A proline set between a methionine and an aspartate marked the binding site on this target, a lipocalin-like domain-containing protein from Vibrionaceae. Acidic residues lay to one side of its loop and a group of phenylalanines to the other.

Target sequence: MKRLLLIAFSVALVACSATEETKVHPKIKVDRSLFSGTWRCATPENSEDNEISYDGKTTYANNGLLNGQALFIIEMPDGSGGFVYEVKINGTWELKHNEVHEYIDSVSVKSFNDASVPFEERFRKAIEETKVSVSTILAIDSKHLTWRSESGAVDSCIRVLE

Starting minibinder, 65 residues: MSLLEKLRKYLKKFEKDPEYKGIAKLIRMLIEMIKKGGNGEESKKEQRKIMRYVNFVYVFVKYFN

The two are predicted to dock like this:
Amino acid sequence: MKRLLLIAFSVALVACSATEETKVHPKIKVDRSLFSGTWRCATPENSEDNEISYDGKTTYANNGLLNGQALFIIEMPDGSGGFVYEVKINGTWELKHNEVHEYIDSVSVKSFNDASVPFEERFRKAIEETKVSVSTILAIDSKHLTWRSESGAVDSCIRVLE
Amino acid sequence: MSLLEKLRKYLKKFEKDPEYKGIAKLIRMLIEMIKKGGNGEESKKEQRKIMRYVNFVYVFVKYFN
């Protein structure tokens, strides 16, 4: 049984949100030049379900390299602190019709408080062992990306202009 | 076997080690939340919240078995 921890920064720890299938029929072929670049994906600010949140940026370079960085924050149920990790990844990507395939080469994890430290390596290893992540683009334009992870979670991202 | 039994097993592994105070506290809180929510038709929203935390705990305890 596969864990719900997927490498696309948008979904790994929040994969329990939605399981609704999004219909994209017929297959939509996404232009590679439209997807490439840098996307910021983050848990919506006004969500009341922010027990586990993330905020990250991933750059999908034209030459097929990717790099990403995200903060993951897991708050204790009583709000008394929690766990905070910075995750950085490097790897490669390819686009097949509307599927983004991400292949992870390296992962680093940094802990931001004492509670996070004992599990830093286990968190890094869990991300690294995913190896391949596939996300399906549901909608995309020059500024917005909506896509679905293998866990079924749907996330929206904003292009970063730099 | 059961979710509560798994959480209690993990709590025993961590509760005596000061370095693991954070995860032990989370596991204790989850156990209490599950016990309180076991009164039948409570909010499914609360159950989803509990499971999000449980999935996080599983990431941390992977390879302890």

The binder's second helix lay against the target's Met76, Pro77 and Asp78, while its third ran from the target's Glu48 to Phe123 and Glu129. Nothing was measured: every structure came from a prediction model, and its score for the interface decided each outcome.

## Mutant 1: M29I

M29I ranked lower than the starting design. The binder's Met29, in the second helix, had rested on the target's Pro77 and Asp78. The mutant could not be placed with confidence, but a shorter, branched isoleucine may have followed that loop less well than flexible methionine.

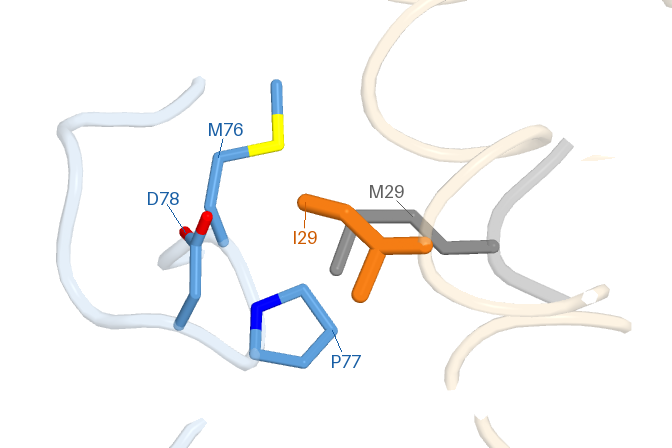
M29I beside the target's Met76, Pro77 and Asp78, with the old side chain gray, the new one orange and target residues blue. Dashes in these pictures mark polar contacts in a single prediction; the text goes by what most predictions agree on, which may be fewer bonds.

## Mutant 2: F60D and Y63R

Together, F60D and Y63R were predicted to be very harmful. The binder's Phe60 had packed against the target's Phe83, Tyr85 and Phe119, and its Tyr63 had hydrogen-bonded to Glu129. No reliable pose emerged. A carboxylate among aromatic rings was a plausible cause, though neither change was tested alone.

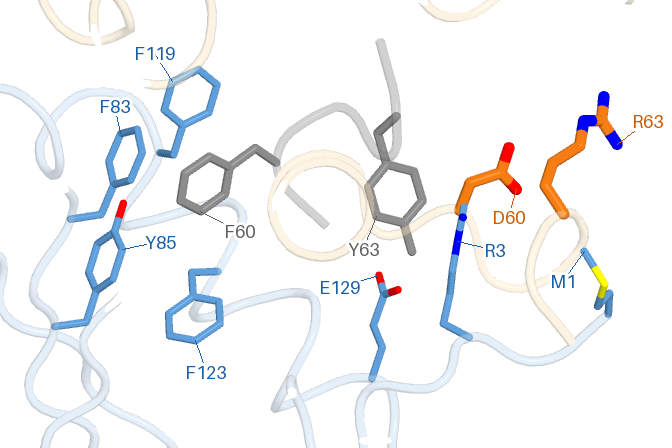
F60D and Y63R overlaid on the earlier pose, with the target's Phe83, Tyr85, Phe119 and Glu129.

## Mutant 3: E19R, V59M, F64P and N65D

The combination of E19R, V59M, F64P and N65D ranked higher, and became the working design. In the third helix, Met59 kept valine's contact with the target's Phe123 and also reached Leu4. At the binder's tail, Asp65 formed a salt bridge with the target's Arg122, where asparagine had found no steady partner.

Arg19 and Pro64 only grazed the target's Pro118 and Arg122, respectively, and the binder's Phe60 lost Tyr85. Longer hydrophobic reach and a new charge pair may have outweighed those losses, but no single change could take the credit.

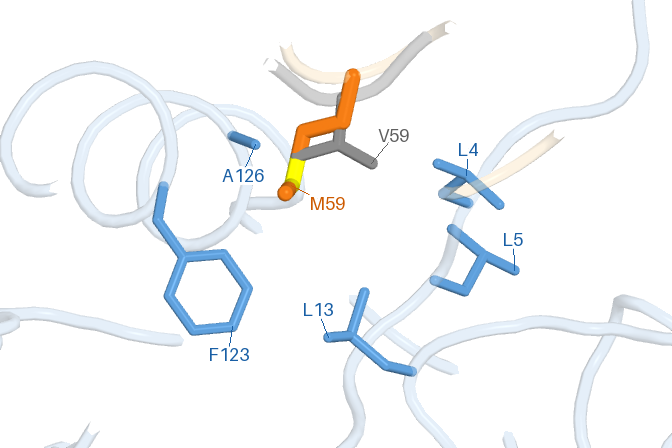
V59M with the target's Leu4, Leu13, Phe123 and Ala126.

## Mutant 4: K45R

K45R ranked level with the working design and was not kept. The binder's Lys45, in the third helix, had paired with the target's Glu48, whereas arginine made no lasting contact. That salt bridge apparently contributed little.

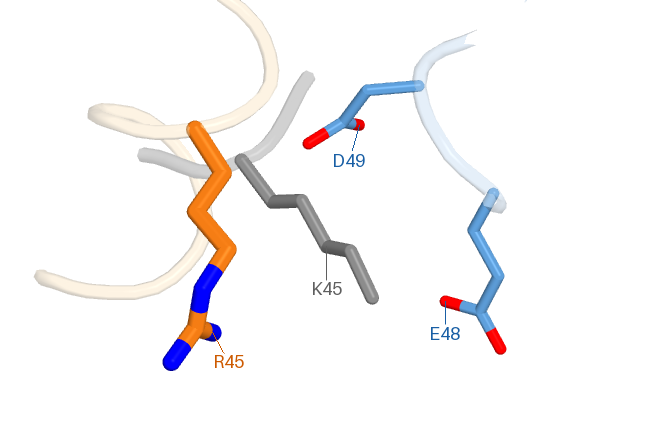
K45R near the target's Glu48 and Asp49.

## Mutant 5: I23L and Y53H

Pairing I23L with Y53H was predicted to weaken binding greatly. The binder's Ile23, in the second helix, had touched the target's Phe83. Its Tyr53, in the third, had packed against Glu51, Ile52, Ile74, Glu75 and Pro77 while hydrogen-bonding to the Glu75 backbone. The mutant's placement was uncertain, and this pair alone could not show which change was responsible.

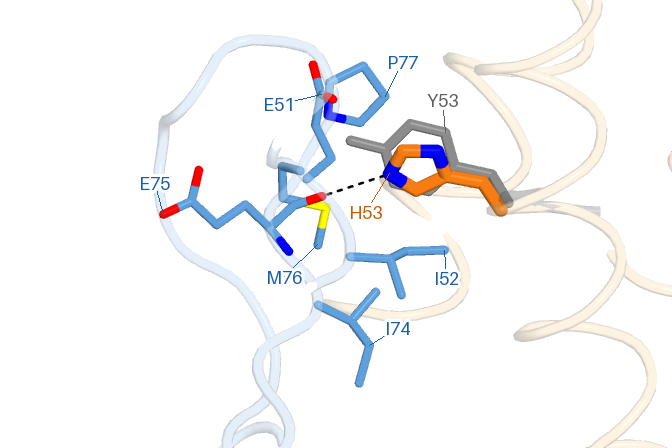
Y53H among the target's Glu51, Ile52, Ile74, Glu75 and Pro77.

## Mutant 6: Y53H

On its own, Y53H ranked far lower than the working design. Histidine kept the hydrogen bond to the target's Glu75 backbone and the contact with Pro77, but lost Glu51, Ile52 and Ile74. A new contact between the binder's Met29 and the target's Met76 did not compensate. Tyrosine's value therefore seemed to include the broad packing of its larger ring, and this change could have accounted for the previous result.

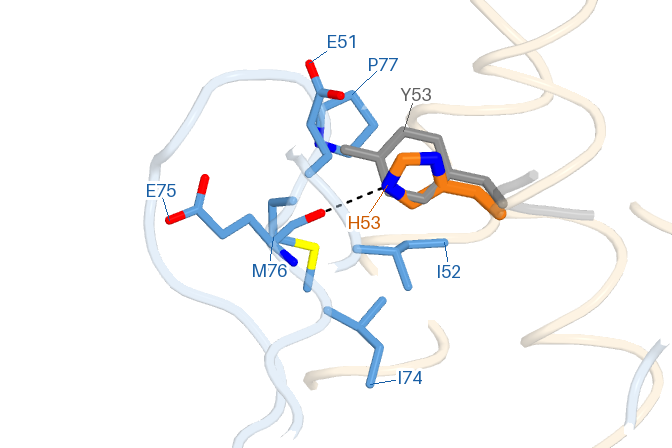
Y53H with the target's Ile52, Ile74, Glu75 and Pro77.

## Mutant 7: F60L

F60L was superior by the score and joined the working design. Like phenylalanine, leucine at this third-helix position packed on the target's Phe119 and made a backbone hydrogen bond to Arg122, but it also touched Phe123. The binder's Phe14 regained contact with Phe119 as well. A smaller hydrophobic side chain probably fitted more comfortably among the target's rings.

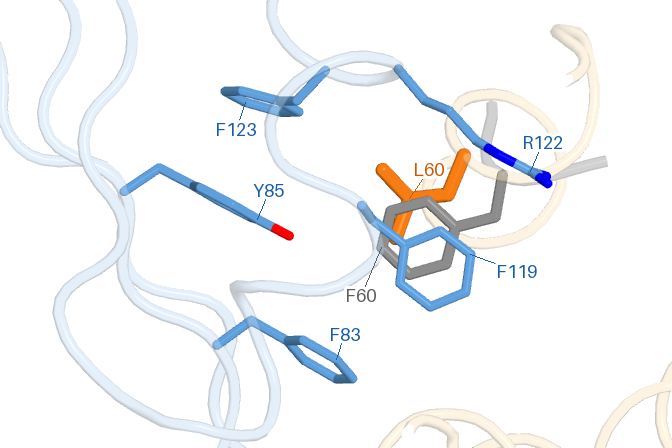
F60L beside the target's Phe119, Arg122 and Phe123.

## Mutant 8: K49Y and F56V

With K49Y and F56V, the design ranked much worse and had no dependable pose. Both lay in the third helix, where Lys49 had touched the target's Glu51 and Phe56 had covered Ile74 and Phe83. Valine may have left that hydrophobic surface poorly filled, though losing a positive charge near Glu51 could also have mattered.

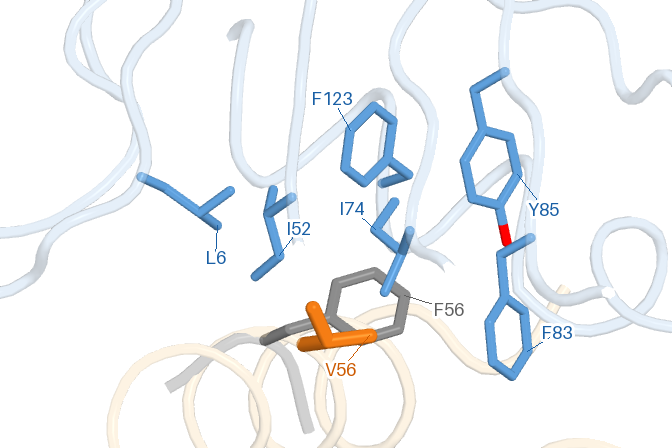
F56V superimposed on the earlier pose, with the target's Ile74, Phe83, Tyr85 and Phe123.

## Mutant 9: K49R

K49R was predicted to be harmless but brought no gain, so lysine stayed. Arginine left the target's Glu51 to pack against Pro77 and hydrogen-bond to its backbone, seemingly an even trade.

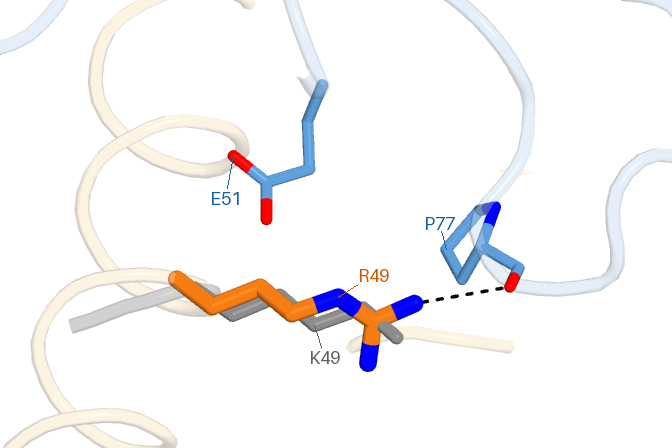
K49R with the target's Glu51 and Pro77.

## Mutant 10: M33F and N55V

The mutant carrying M33F and N55V was far inferior by the score. The binder's Met33, in the second helix, had leaned on the target's Pro77, while Asn55, in the third, had only brushed Arg3. With no trustworthy pose, the cause stayed open: a rigid ring might have crowded the proline, or valine might have suited the helix poorly.

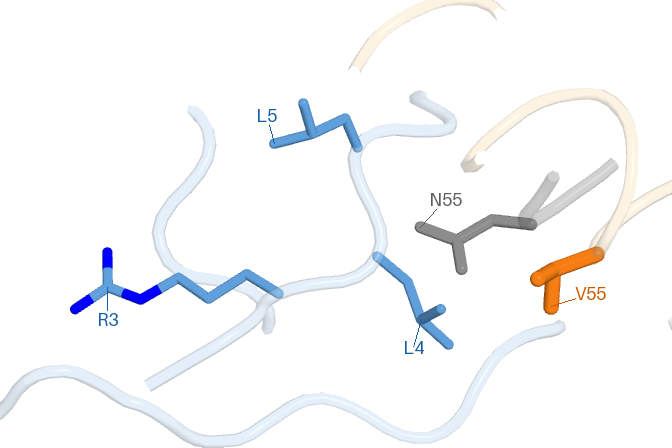
N55V laid over the earlier pose, near the target's Arg3, Leu4 and Leu5.

## Mutant 11: G22W and P64E

G22W with P64E left the ranking about where it was, and neither was retained. In the second helix, Gly22 had hardly met the target, whereas tryptophan packed against its Met76, Ser80, Gly81, Phe83 and Ala115. The binder's Glu64 added a salt bridge to Arg122, which proline had merely skimmed. The contacts did not explain why so much extra interface earned nothing.

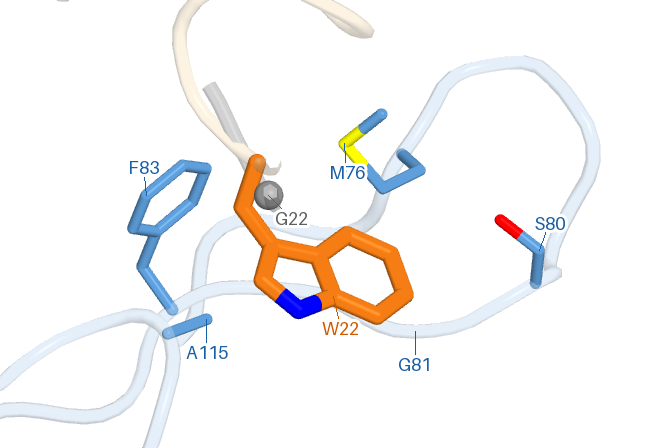
G22W against the target's Met76, Ser80, Gly81, Phe83 and Ala115.

## Mutant 12: K25R

K25R made no appreciable difference to predicted binding and was set aside. Arginine preserved this second-helix lysine's packing on the target's Met76 and its hydrogen bond to Ser80, and added a salt bridge with Asp78. Water may have competed for that pairing, leaving little net benefit.

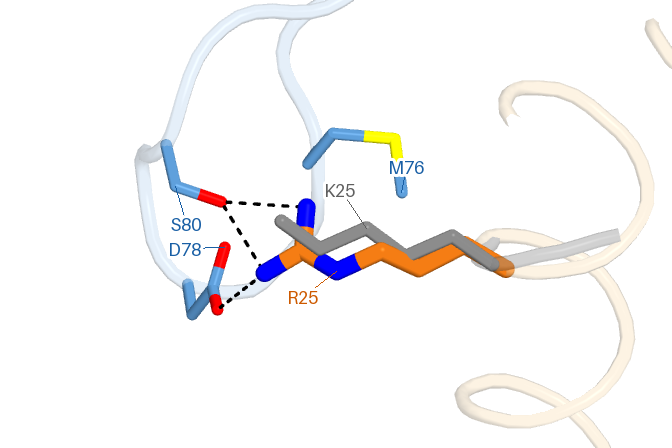
K25R beside the target's Met76, Asp78 and Ser80.

## Mutant 13: N55Y and M59Q

N55Y and M59Q together ranked far below the working design. The binder's Asn55 had scarcely reached the target's Arg3, but Met59 now sat against Leu13, Phe123 and Ala126. The model could not settle on a placement. Polar glutamine would be a poor match for that greasy patch, although the bulky tyrosine could equally have interfered.

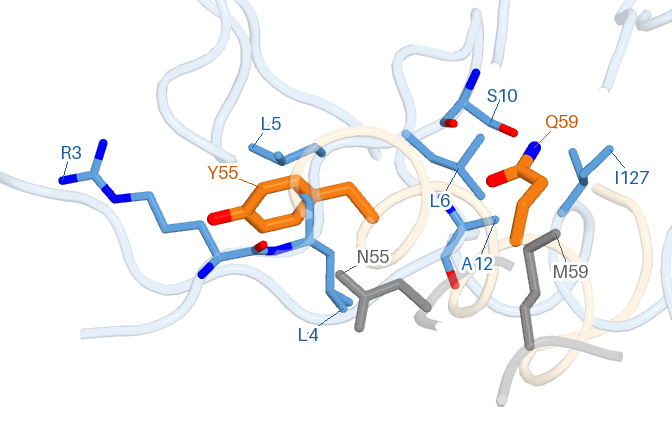
M59Q and N55Y overlaid on the earlier pose, near the target's Arg3, Leu4, Leu6 and Ile127.

## Mutant 14: K49R and Y63F

Combining K49R with Y63F was predicted to strengthen binding, and both entered the working design. Where lysine had simply touched the target's Glu51, Arg49 formed a salt bridge with it and hydrogen-bonded to the Pro77 backbone. The binder's Arg52 gave up its own bridge to Glu51.

Just beyond the third helix, Phe63 kept tyrosine's backbone hydrogen bond to the target's Arg122 and its packing on Lys125, Ala126 and Glu129, though it no longer packed on Arg122. The hydroxyl was evidently dispensable. Since K49R alone had been neutral, the gain probably came from Y63F or from the two acting together.

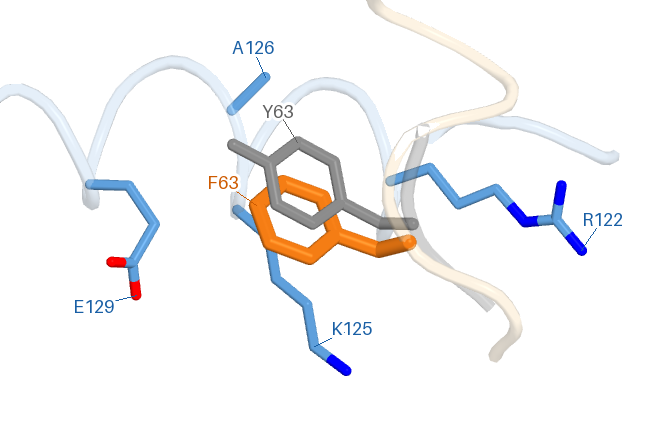
Y63F with the target's Arg122, Lys125, Ala126 and Glu129.

## Mutant 15: R52K and Y53H

R52K alongside Y53H ranked much worse than the new working design. The binder's Arg52 had packed on the target's Cys16 and Asp49 and formed a salt bridge with the latter; lysine made only a hydrogen bond to the Asp49 backbone. His53 again lost Ile52 and Ile74, and the binder's Phe14, Lys25 and Lys45 also shed packing contacts. Y53H had been very costly alone, so lysine's share was unclear.

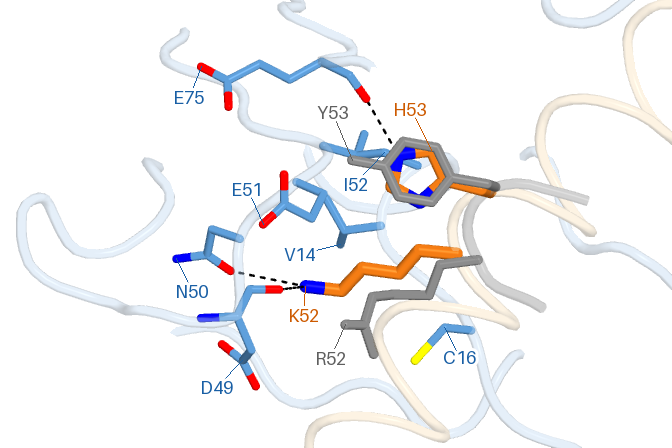
Y53H and R52K with the target's Cys16, Asp49, Glu51, Ile52 and Glu75.

## Mutant 16: I23L and Y53H

In this updated background, I23L with Y53H was predicted to be strongly harmful. Leu23 lost isoleucine's contacts with the target's Phe83 and Phe119 and only grazed Met76. His53 kept the backbone hydrogen bond but missed Ile74, as it had in every interpretable pose. The binder's Phe14 and Tyr20 also came away from Phe119 and Pro118, respectively. Leucine's own effect remained unresolved.

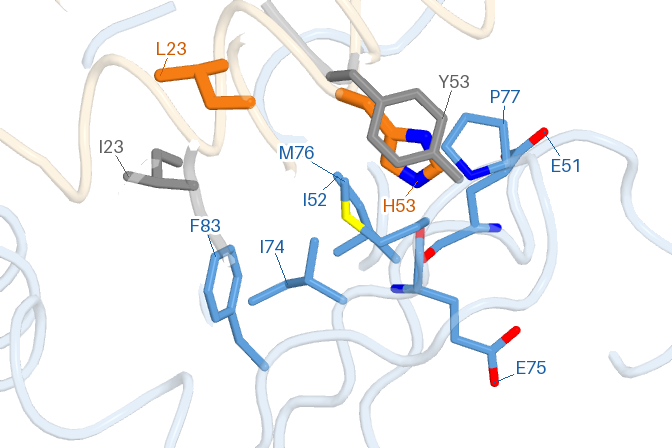
Y53H and I23L with the target's Ile74, Glu75, Met76, Pro77 and Phe83.

## Mutant 17: I23N

I23N alone was greatly inferior by the score, and gave no convincing pose. The binder's Ile23 had lain against the target's Phe83 and Phe119. Those rings offer an amide no good hydrogen-bonding partner, which suggested that the position needed a well-fitted hydrophobic side chain.

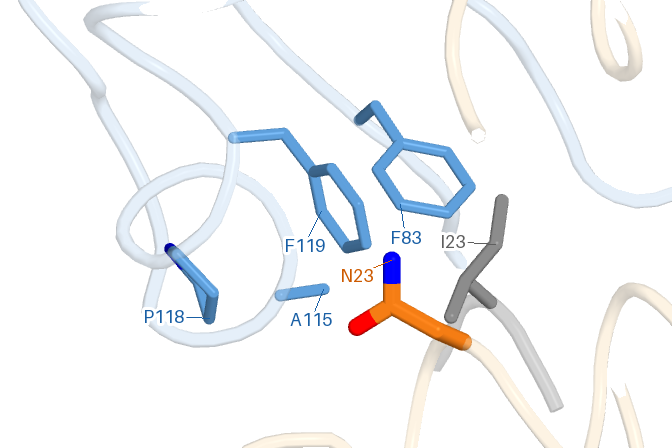
I23N superimposed on the earlier pose, with the target's Phe83, Ala115, Pro118 and Phe119.

## Mutant 18: K25H and Q47R

K25H with Q47R ranked about the same, and the working design stood. His25 retained lysine's contacts with the target's Met76 and Ser80 and added a hydrogen bond to Asp78. Neither glutamine nor arginine at binder position 47, in the third helix, engaged the target steadily.

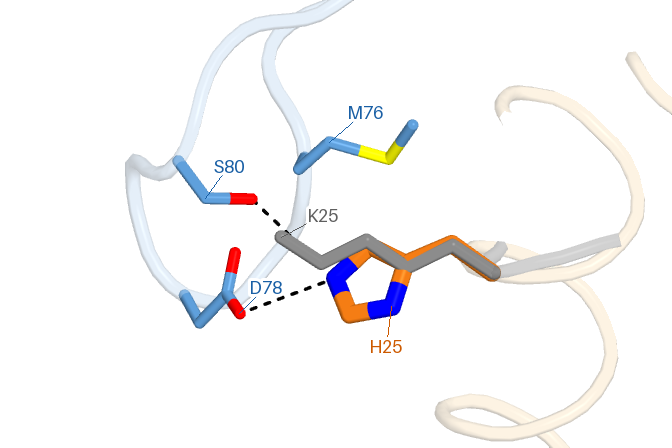
K25H beside the target's Met76, Asp78 and Ser80.

## What the predictions favored

The best design was mutant 14, carrying E19R, K49R, V59M, F60L, Y63F, F64P and N65D. It ranked far higher than the start, with a confidently predicted interface.

Final sequence: MSLLEKLRKYLKKFEKDPRYKGIAKLIRMLIEMIKKGGNGEESKKEQRRIMRYVNFVYMLVKFPD

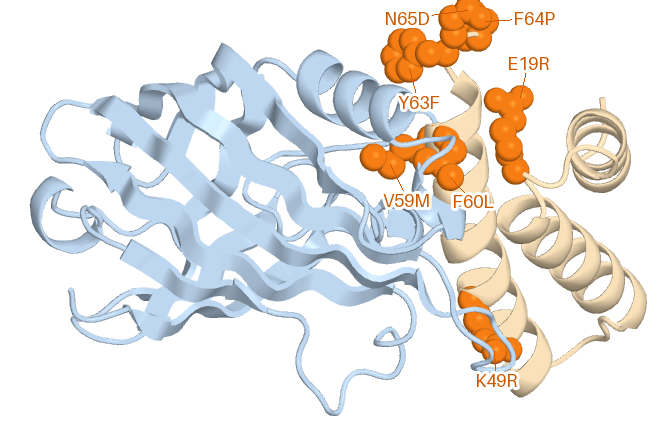
The final complex, with the target pale blue, the binder pale orange and side chains that differ from the start as orange spheres.

The predictions favored fitted hydrophobic packing across this site. The clearest preferences on the binder were for Tyr53, spanning the target's Ile74 and Pro77 while bonding to the Glu75 backbone; Ile23 against Phe83 and Phe119; Met29 on the proline loop; and leucine over phenylalanine at position 60. Phe56, Met59 and Phe63 extended that surface and Met33 covered the proline, though the evidence for each came from combined changes.

Around this core, Arg49 and Arg52 complemented the target's Glu51 and Asp49. Binder position 25 accepted lysine, arginine or histidine, and adding or removing a peripheral salt bridge did little by itself. The changes to avoid were histidine at 53, asparagine at 23 and isoleucine at 29, and, less certainly, polar side chains at 59 or 60 or a small one at 56.